Review of a minibinder for a Pseudomonadota sensor histidine kinase

Target, a sensor histidine kinase (possibly a single domain): ILTRSDPASADQMLGNLITYLRHSLPKTEDSPSTIGVELERTRAYLDIMKIRMGSRLQVQIEVPDYLKPVLFPSMMLQTLVENAIKHGLEPQTGGGTIWILARAHENNVALTVADDGRGFSVEGAGTGIGLRNVRERLRLAYGNTASFGIVANFPNGVAATINVPTTFIQGEHHA

Starting binder: MTREEMRIEYIFANQEFYKEMSDGEDLEDYSEEEIMSALRAFNIEKLVEKGVDYETAKEFVDELLS

Predicted starting complex, target first:
């Protein structure tokens, strides 16, 4: 519950907005995206949403550092996070928790965005255009070596997972 | 293992459950109660594999799904 007269919260929100806008600008055309880059973009968004929702939004991020240089499509993490917040948690009285998790398994990395919000009926109400595009973008970029799945996060909420091959960015160190 | 850590493991195990089910099963052939029963058992097993005492794992999963 933010107060409108709290200057410290207003300054934090402006800083978070500036960071979000910087990360939302088109990246260099020749630079691939990675889990780490996409996570920083998403943190800026979540910081803004945490100011708006206050105690109604809990955020848990468990992404091991060694996975951050893994190649990952631009804006797909952001799409999943926005859907979890806007369709899962924001409409629910009391809000809830969003998890952003990464774990390696065999030759793949599973990147999961889960919430304990309203669940599939809200997601299926015709607001899933971004999620439909995720499957197509993965198919075009990875063929059969990547996958996208959405399941219930029982007892409530949604868990969406993108699986991609563990391919580390080459030239991450070029200046 | 903390309750926060168990919740994270539950999320991973839950997804693993659906992946294994879809590999050899048509989920439409099962009632929600049957799926929930199998999911409960699977999640308890995964927590025990991670070193959580069976009684603690069972209590956590049962409370979460109650």
């Amino acid at each position: 519950i933010l107060t409108r007269s709290d200057p410290a919260s207003a300054d934090q929100m402006l800083g978070n907005l500036i960071t979000y806008l910087r990360h939302s600008l088109p990246k260099t055309e020749d630079s691939p995206s990675t889990i780490g880059v996409e996570l920083e973009r998403t943190r800026a968004y979540l910081d803004i949403m945490k100011i708006r929702m206050g105690s109604r939004l809990q955020v848990q991020i468990e992404v091991p550092d060694y996975l951050k240089p893994v190649l990952f499509p631009s804006m797909m993490l952001q799409t999943l996070v926005e859907n979890a917040i806007k369709h899962g948690l924001e409409p629910q009285t009391g809000g809830g928790t969003i998890w952003i998790l990464a774990r390696a398994h065999e030759n793949n990395v599973a990147l999961t965005v889960a919430d304990d919000g309203r669940g599939f009926s809200v997601e299926g109400a015709g607001t899933g255009i971004g999620l439909r595009n995720v499957r197509e973008r993965l198919r075009l970029a990875y063929g059969n070596t990547a996958s996208f799945g959405i399941v219930a996060n029982f007892p409530n909420g949604v868990a969406a997972t993108i699986n991609v091959p563990t391919t580390f960015i080459q030239g991450e160190h070029h200046a | 293992m903390t309750r926060e850590e168990m919740r994270i493991e539950y999320i991973f195990a839950n997804q693993e459950f659906y992946k294994e089910m879809s590999d050899g099963e048509d989920l439409e052939d099962y009632s929600e109660e049957e799926i929930m029963s199998a999911l409960r058992a699977f999640n308890i097993e995964k927590l025990v594999e991670k070193g959580v005492d069976y009684e603690t794992a069972k209590e956590f999963v049962d409370e979460l799904l109650s």

All structures and binding changes here were predicted computationally, not measured in the lab.

Variant 1. The binder changes were Phe12Leu, Val52Ala and Leu64Arg. Phe12 had packed against target Leu101 and Arg103, Leu64 against target Pro155, and Val52, in a loop, had no steady contact. Predicted binding was essentially unchanged, and the starting design remained the current lead. Leu12 and Arg64 kept the same partners, suggesting that a smaller hydrophobe and arginine's aliphatic stem could supply similar packing.

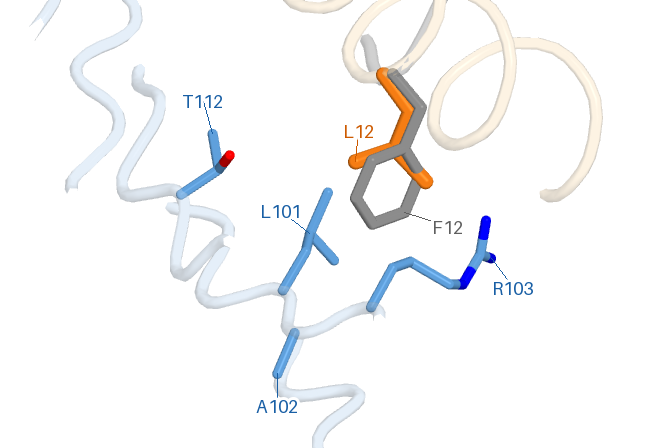
Phe12Leu beside target Leu101, Arg103 and Thr112, with the old side chain gray, the new one orange and target residues blue. In every panel, a dashed line is a polar contact in that particular model; the text counts only contacts that most of the models share.

Variant 2. Glu4Tyr, Asn14Tyr, Glu32Asp and Met36Arg came together. Asn14 had hydrogen-bonded to the backbone of target Ala152, and Met36 had packed on target Phe154, while Glu4 and Glu32 only grazed target Gln60 and Phe154, respectively. The result was a large predicted loss. The binder could not be placed reliably. A bulky ring at the backbone contact, or a charge beside Phe154, may have been responsible.

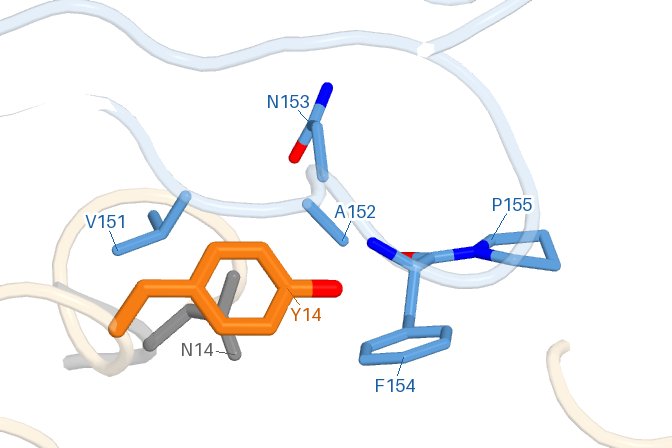
Asn14Tyr, overlaid on the earlier design's pose, near target Val151 through Pro155.

Variant 3. This variant combined Ile8Leu, Glu9Arg, Gln15Ile and Leu64Ile. Ile8 had rested on target Glu62 and Leu101, Glu9 had formed a salt bridge with target Arg103, Gln15 had hydrogen-bonded to target Thr112 and Thr161, and Leu64 had touched target Pro155. The changes were predicted to impair binding, and the pose became uncertain. Replacing the salt bridge with two facing positive charges was one plausible cause.

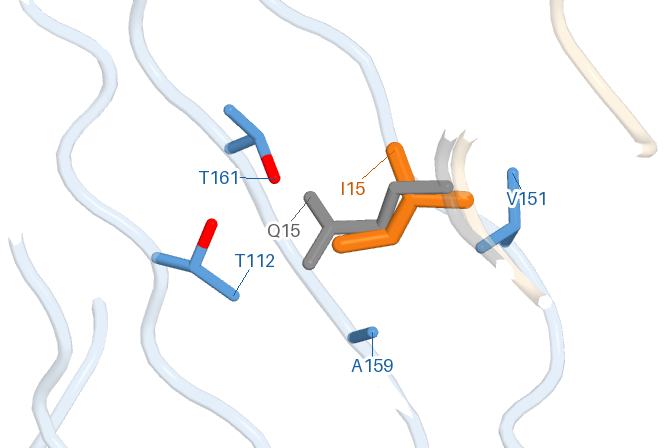
Gln15Ile with target Thr112, Val151, Ala159 and Thr161.

Variant 4. Arg7Gln, Asn14Lys and Gln15Met altered three residues of the first helix, which had respectively packed on target Trp99, bonded to the target backbone at Ala152, and bonded to the two target threonines. The set was predicted to destabilize the complex. No dependable arrangement emerged. Glutamine lacks arginine's reach and charge against an aromatic ring, and lysine may have been too long for the backbone contact.

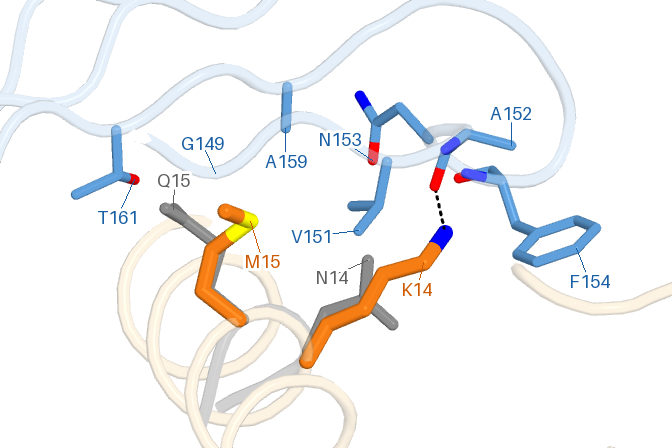
Gln15Met and Asn14Lys near target Val151, Ala152 and Thr161.

Variant 5. The changes were Ile8Thr, Asn14Met and Tyr18Met. Besides Ile8's packing on target Leu101 and Asn14's backbone bond, they involved Tyr18's contacts with target Val151 and Phe154. Together they were predicted to impair binding severely, leaving the binder's position unresolved. Threonine offers less hydrophobic surface than isoleucine, and methionine cannot reproduce an amide's hydrogen bonding, so either could have contributed.

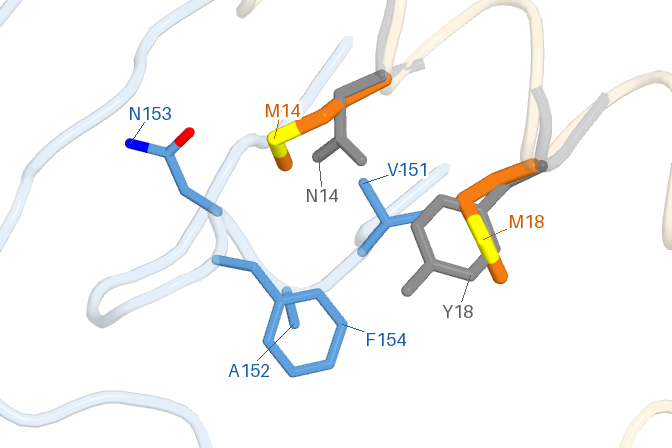
Asn14Met and Tyr18Met, superimposed on the earlier pose, beside target Val151 through Phe154.

Variant 6. Ile8Ala and Asn14Gln revisited the contacts with target Leu101 and Ala152, and Leu65Met replaced a third-helix residue lying against target Phe154. A predicted loss followed, with no trustworthy pose. Alanine removed most of the packing surface at position 8. Glutamine retained the amide at 14, but its extra carbon may have misplaced it.

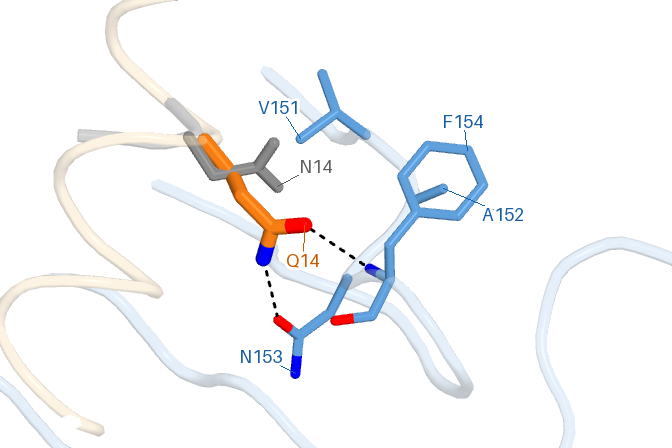
Asn14Gln alongside target Val151 through Phe154.

Variant 7. Glu4Arg, Arg7Lys, Tyr18Lys and Leu65Arg placed basic side chains at four sites. The old residues had brushed target Gln60, packed on target Trp99, covered target Val151 and Phe154, and leaned on Phe154, respectively. This combination was predicted to impair binding, and its docking was unclear. Losing the flat guanidinium against Trp99, or a hydrophobe against Phe154, might explain the decline.

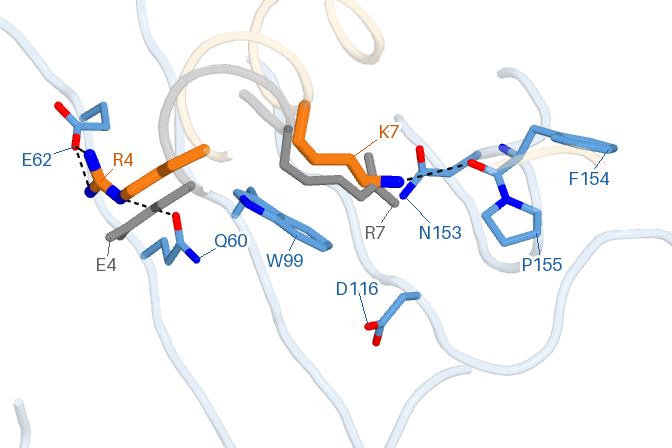
Arg7Lys and Glu4Arg near target Gln60, Glu62, Trp99 and Asn153.

Variant 8. Next came Glu4Lys, Tyr18Asp and Ser22Lys. Glu4 had lightly touched target Gln60, Tyr18 had packed on target Val151 and Phe154, and Ser22 had no regular partner. The changes were predicted to improve binding, and this variant became the current lead. Lys4 still only grazed Gln60, Asp18 kept Val151 but lost Phe154, and Lys22 made no steady contact. These contacts did not explain the gain, although they suggested that the ring at 18 was dispensable.

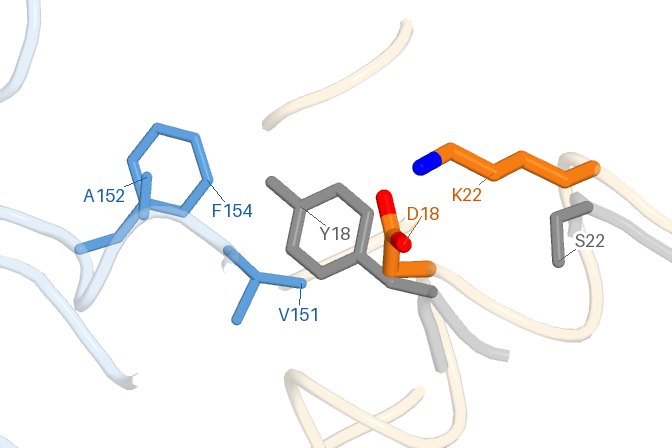
Tyr18Asp and Ser22Lys with target Val151, Ala152 and Phe154.

Variant 9. Arg7Phe, Glu9Trp and Ile11Ser were applied to the new lead. Arg7 had packed on target Trp99 and, in this lead, hydrogen-bonded to target Asn153. Glu9 had paired with target Arg103, and Ile11 had sat against target Trp99, Leu101 and Ala114. The variant was predicted to destabilize the complex greatly, and no binding mode was well supported. It probably suffered from removing two polar interactions while putting a small hydroxyl side chain on a hydrophobic patch.

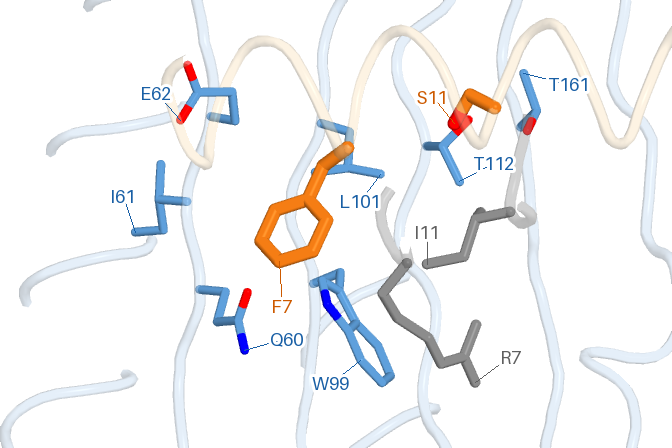
Ile11Ser and Arg7Phe, laid onto the earlier pose, near target Glu62, Trp99 and Leu101.

Variant 10. Glu16Gln and Lys19Asn changed residues without steady target contacts, while Leu64Arg again changed the neighbor of target Pro155. A predicted gain made this the current lead. Arg64 kept the proline contact, and the other two stayed unengaged. The binder's Gln15 gained packing on target Gly149 and Thr161 but lost its bond to target Thr112. Since Leu64Arg had also appeared in the neutral first variant, the benefit may have come indirectly from the first-helix changes.

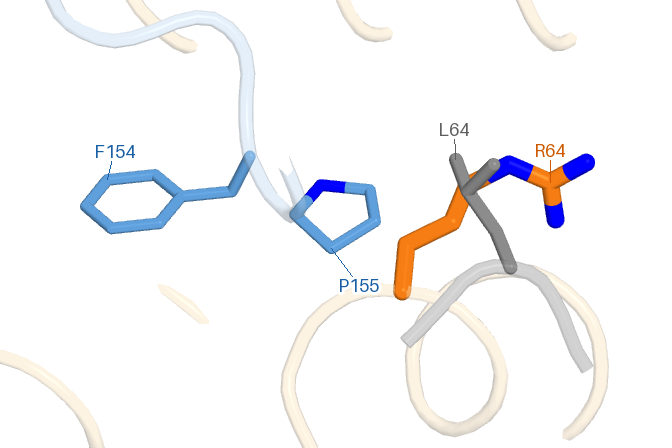
Leu64Arg next to target Phe154 and Pro155.

Variant 11. Arg7Leu, Ile8Tyr, Ile11Leu and Leu39Phe were tried together. The first three original residues had covered the target surface around Trp99 and Leu101, and Leu39 had packed on target Phe154. The predicted loss was large, and the binder had no reliable placement. All the replacements could make nonpolar contacts, so this surface seemed to require particular shapes as well as hydrophobicity.

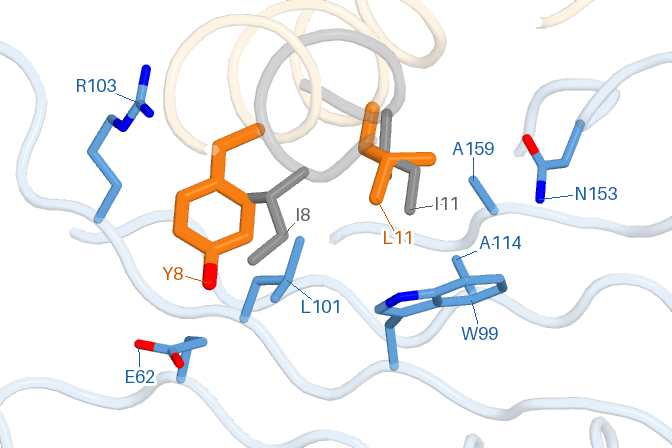
Ile11Leu and Ile8Tyr among target Glu62, Trp99, Leu101 and Ala114.

Variant 12. This variant carried Met6Leu, Gln15Ala and Glu25Gly. Only Gln15 had steadily engaged the target, packing on Gly149 and Thr161 and hydrogen-bonding to the latter. The changes were predicted to impair binding sharply. Ala15 made only slight contact with target Val151 and Thr161, and binder Tyr10 lost its bond to the backbone of target Phe154. Binder Asn14 regained its Ala152 bond, and Lys22 bonded to the backbone of target Phe148 but approached the like-charged target Arg135. That repulsion, the lost bonds or a glycine-loosened loop could each have contributed.

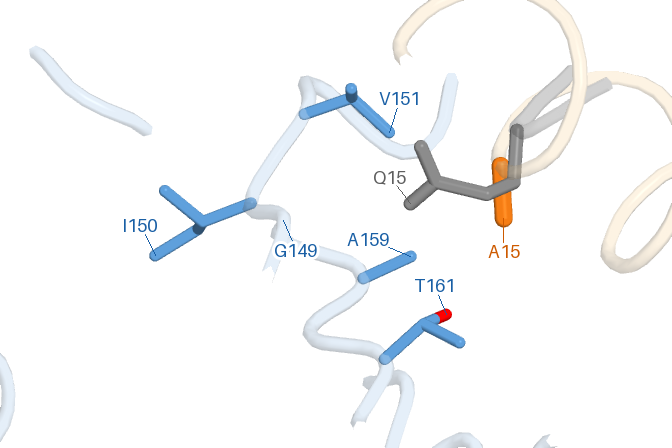
Gln15Ala near target Gly149, Val151 and Thr161.

Variant 13. Tyr10Phe, Phe12Leu, Gln15Ala and Asn19Tyr were combined. Tyr10 had packed on target Phe154 and bonded to its backbone, Phe12 had lain on target Leu101 and Arg103, Gln15 had engaged target Gly149 and Thr161, and Asn19 had no steady partner. The set was predicted to stabilize the complex and became the current lead. Phe10 and Leu12 preserved the packing, while Ala15 just brushed target Thr112 and Thr161. Tyr19 newly hydrogen-bonded to target Asn108 and packed on target Asn163. This added contact plausibly offset the lost bonds and could explain why Ala15 fared differently here, though no variant isolated it.

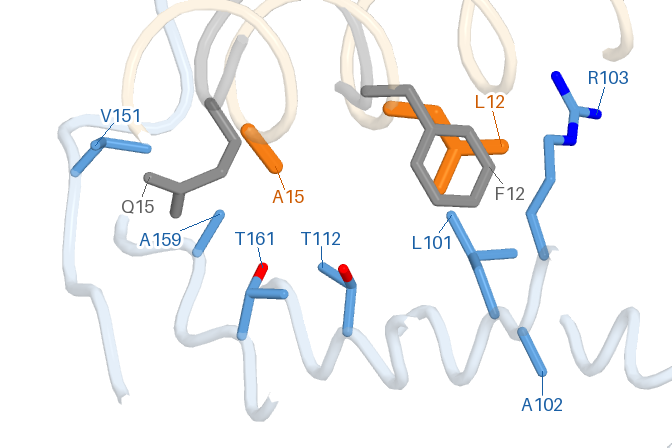
Phe12Leu and Gln15Ala with target Leu101, Arg103, Thr112 and Thr161.

Variant 14. The changes were Phe10Tyr, Ile11Leu, Arg64Phe and Leu65Val. Phe10 and Leu65 had contacted target Phe154, Arg64 target Pro155, and Ile11 the target's Trp99, Leu101 and Ala114. They were predicted to destabilize the complex markedly, with the pose left in doubt. Tyr10 had been present in earlier leads, making the altered branching at 11 or the reshaped third-helix contacts likelier causes.

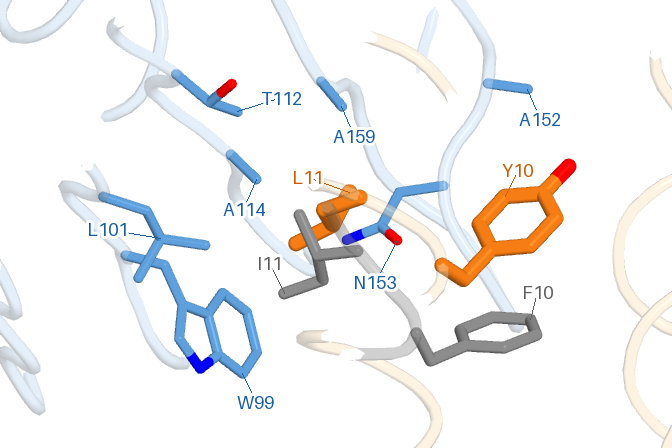
Ile11Leu and Phe10Tyr near target Trp99, Leu101, Ala114 and Asn153.

Variant 15. Ile8Met, Ile11Val, Asp18Asn and Glu20Asp were all chemically conservative. The isoleucines had shared target Leu101, Asp18 had touched target Val151, and Glu20 had skimmed target His105. The outcome was a large predicted loss. New contacts could not be assigned with confidence. Valine is one carbon short and methionine is unbranched, which again pointed to a close fit for the isoleucines.

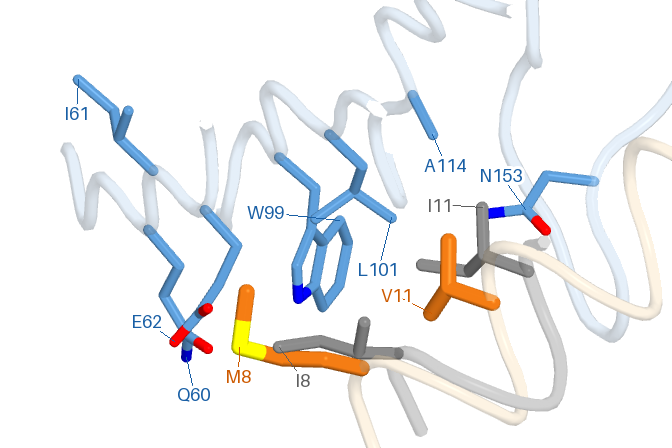
Ile8Met and Ile11Val against target Glu62, Trp99, Leu101 and Ala114.

Variant 16. Ala41Asn and Asn43Leu in the second helix accompanied Asp53Glu in a loop. None of the old residues had steadily contacted the target. The changes were predicted to improve binding, giving a new lead. The replacements also stayed off the interface, but binder Lys4 now packed on target Gln60, and Asn14 recovered its bond to the backbone of target Ala152. Any effect was presumably indirect, perhaps through helix positioning.

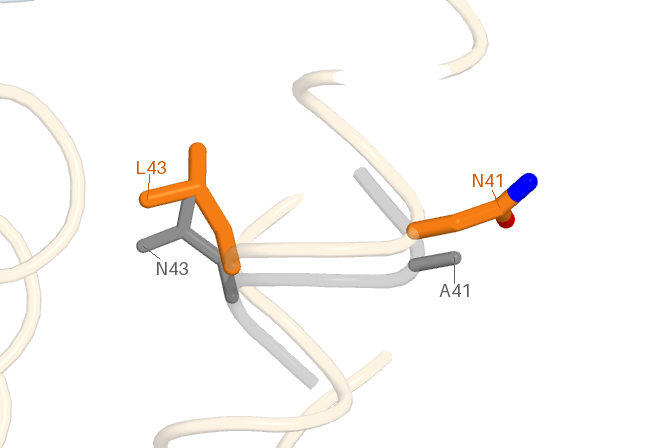
Ala41Asn and Asn43Leu, with no target residue close enough to draw.

Variant 16 was the best design overall, accumulating the changes from variants 8, 10, 13 and 16. It had a confidently modelled interface and a large predicted gain over the start.

Final binder: MTRKEMRIEFILANAQFDYEMKDGEDLEDYSEEEIMSALRNFLIEKLVEKGVEYETAKEFVDERLS

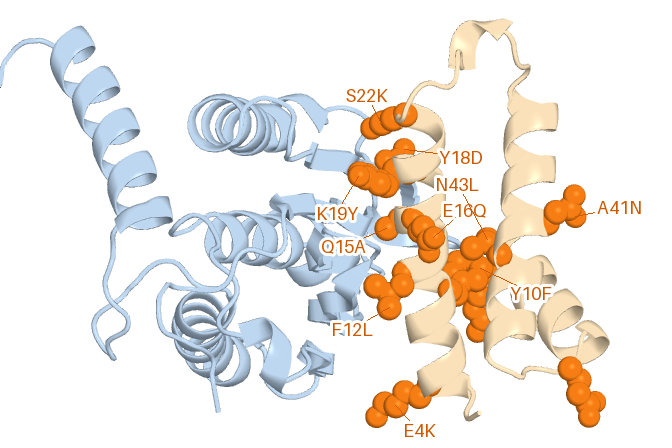
The final complex, with the target pale blue, the binder pale orange and side chains differing from the start as orange spheres.

The predictions favored a binder whose first helix lay across the target's strands, with Ile8 on target Leu101 and Glu62, and Ile11 on target Trp99, Leu101 and Ala114. Around them, they favored Arg7 against target Trp99 and Asn153, an acidic Glu9 opposite target Arg103, and the short amide of Asn14 at the backbone of target Ala152. Every variant changing one of these five brought a predicted loss, although always alongside other changes.

The target's Phe154 loop was best served by an aromatic binder residue at 10 and the hydrophobic Met36, Leu39 and Leu65, with leucine or arginine at 64 against target Pro155. Binder position 12 accepted leucine or phenylalanine, and the best design had Lys4 and Asp18 on target Gln60 and Val151. Tyrosine at 19, reaching target Asn108 and Asn163, was favored in a combination that included alanine at 15. The predictions argued against even conservative swaps of the two isoleucines, longer side chains at 14, a positive charge at 9, and charged replacements for Met36 or Leu65.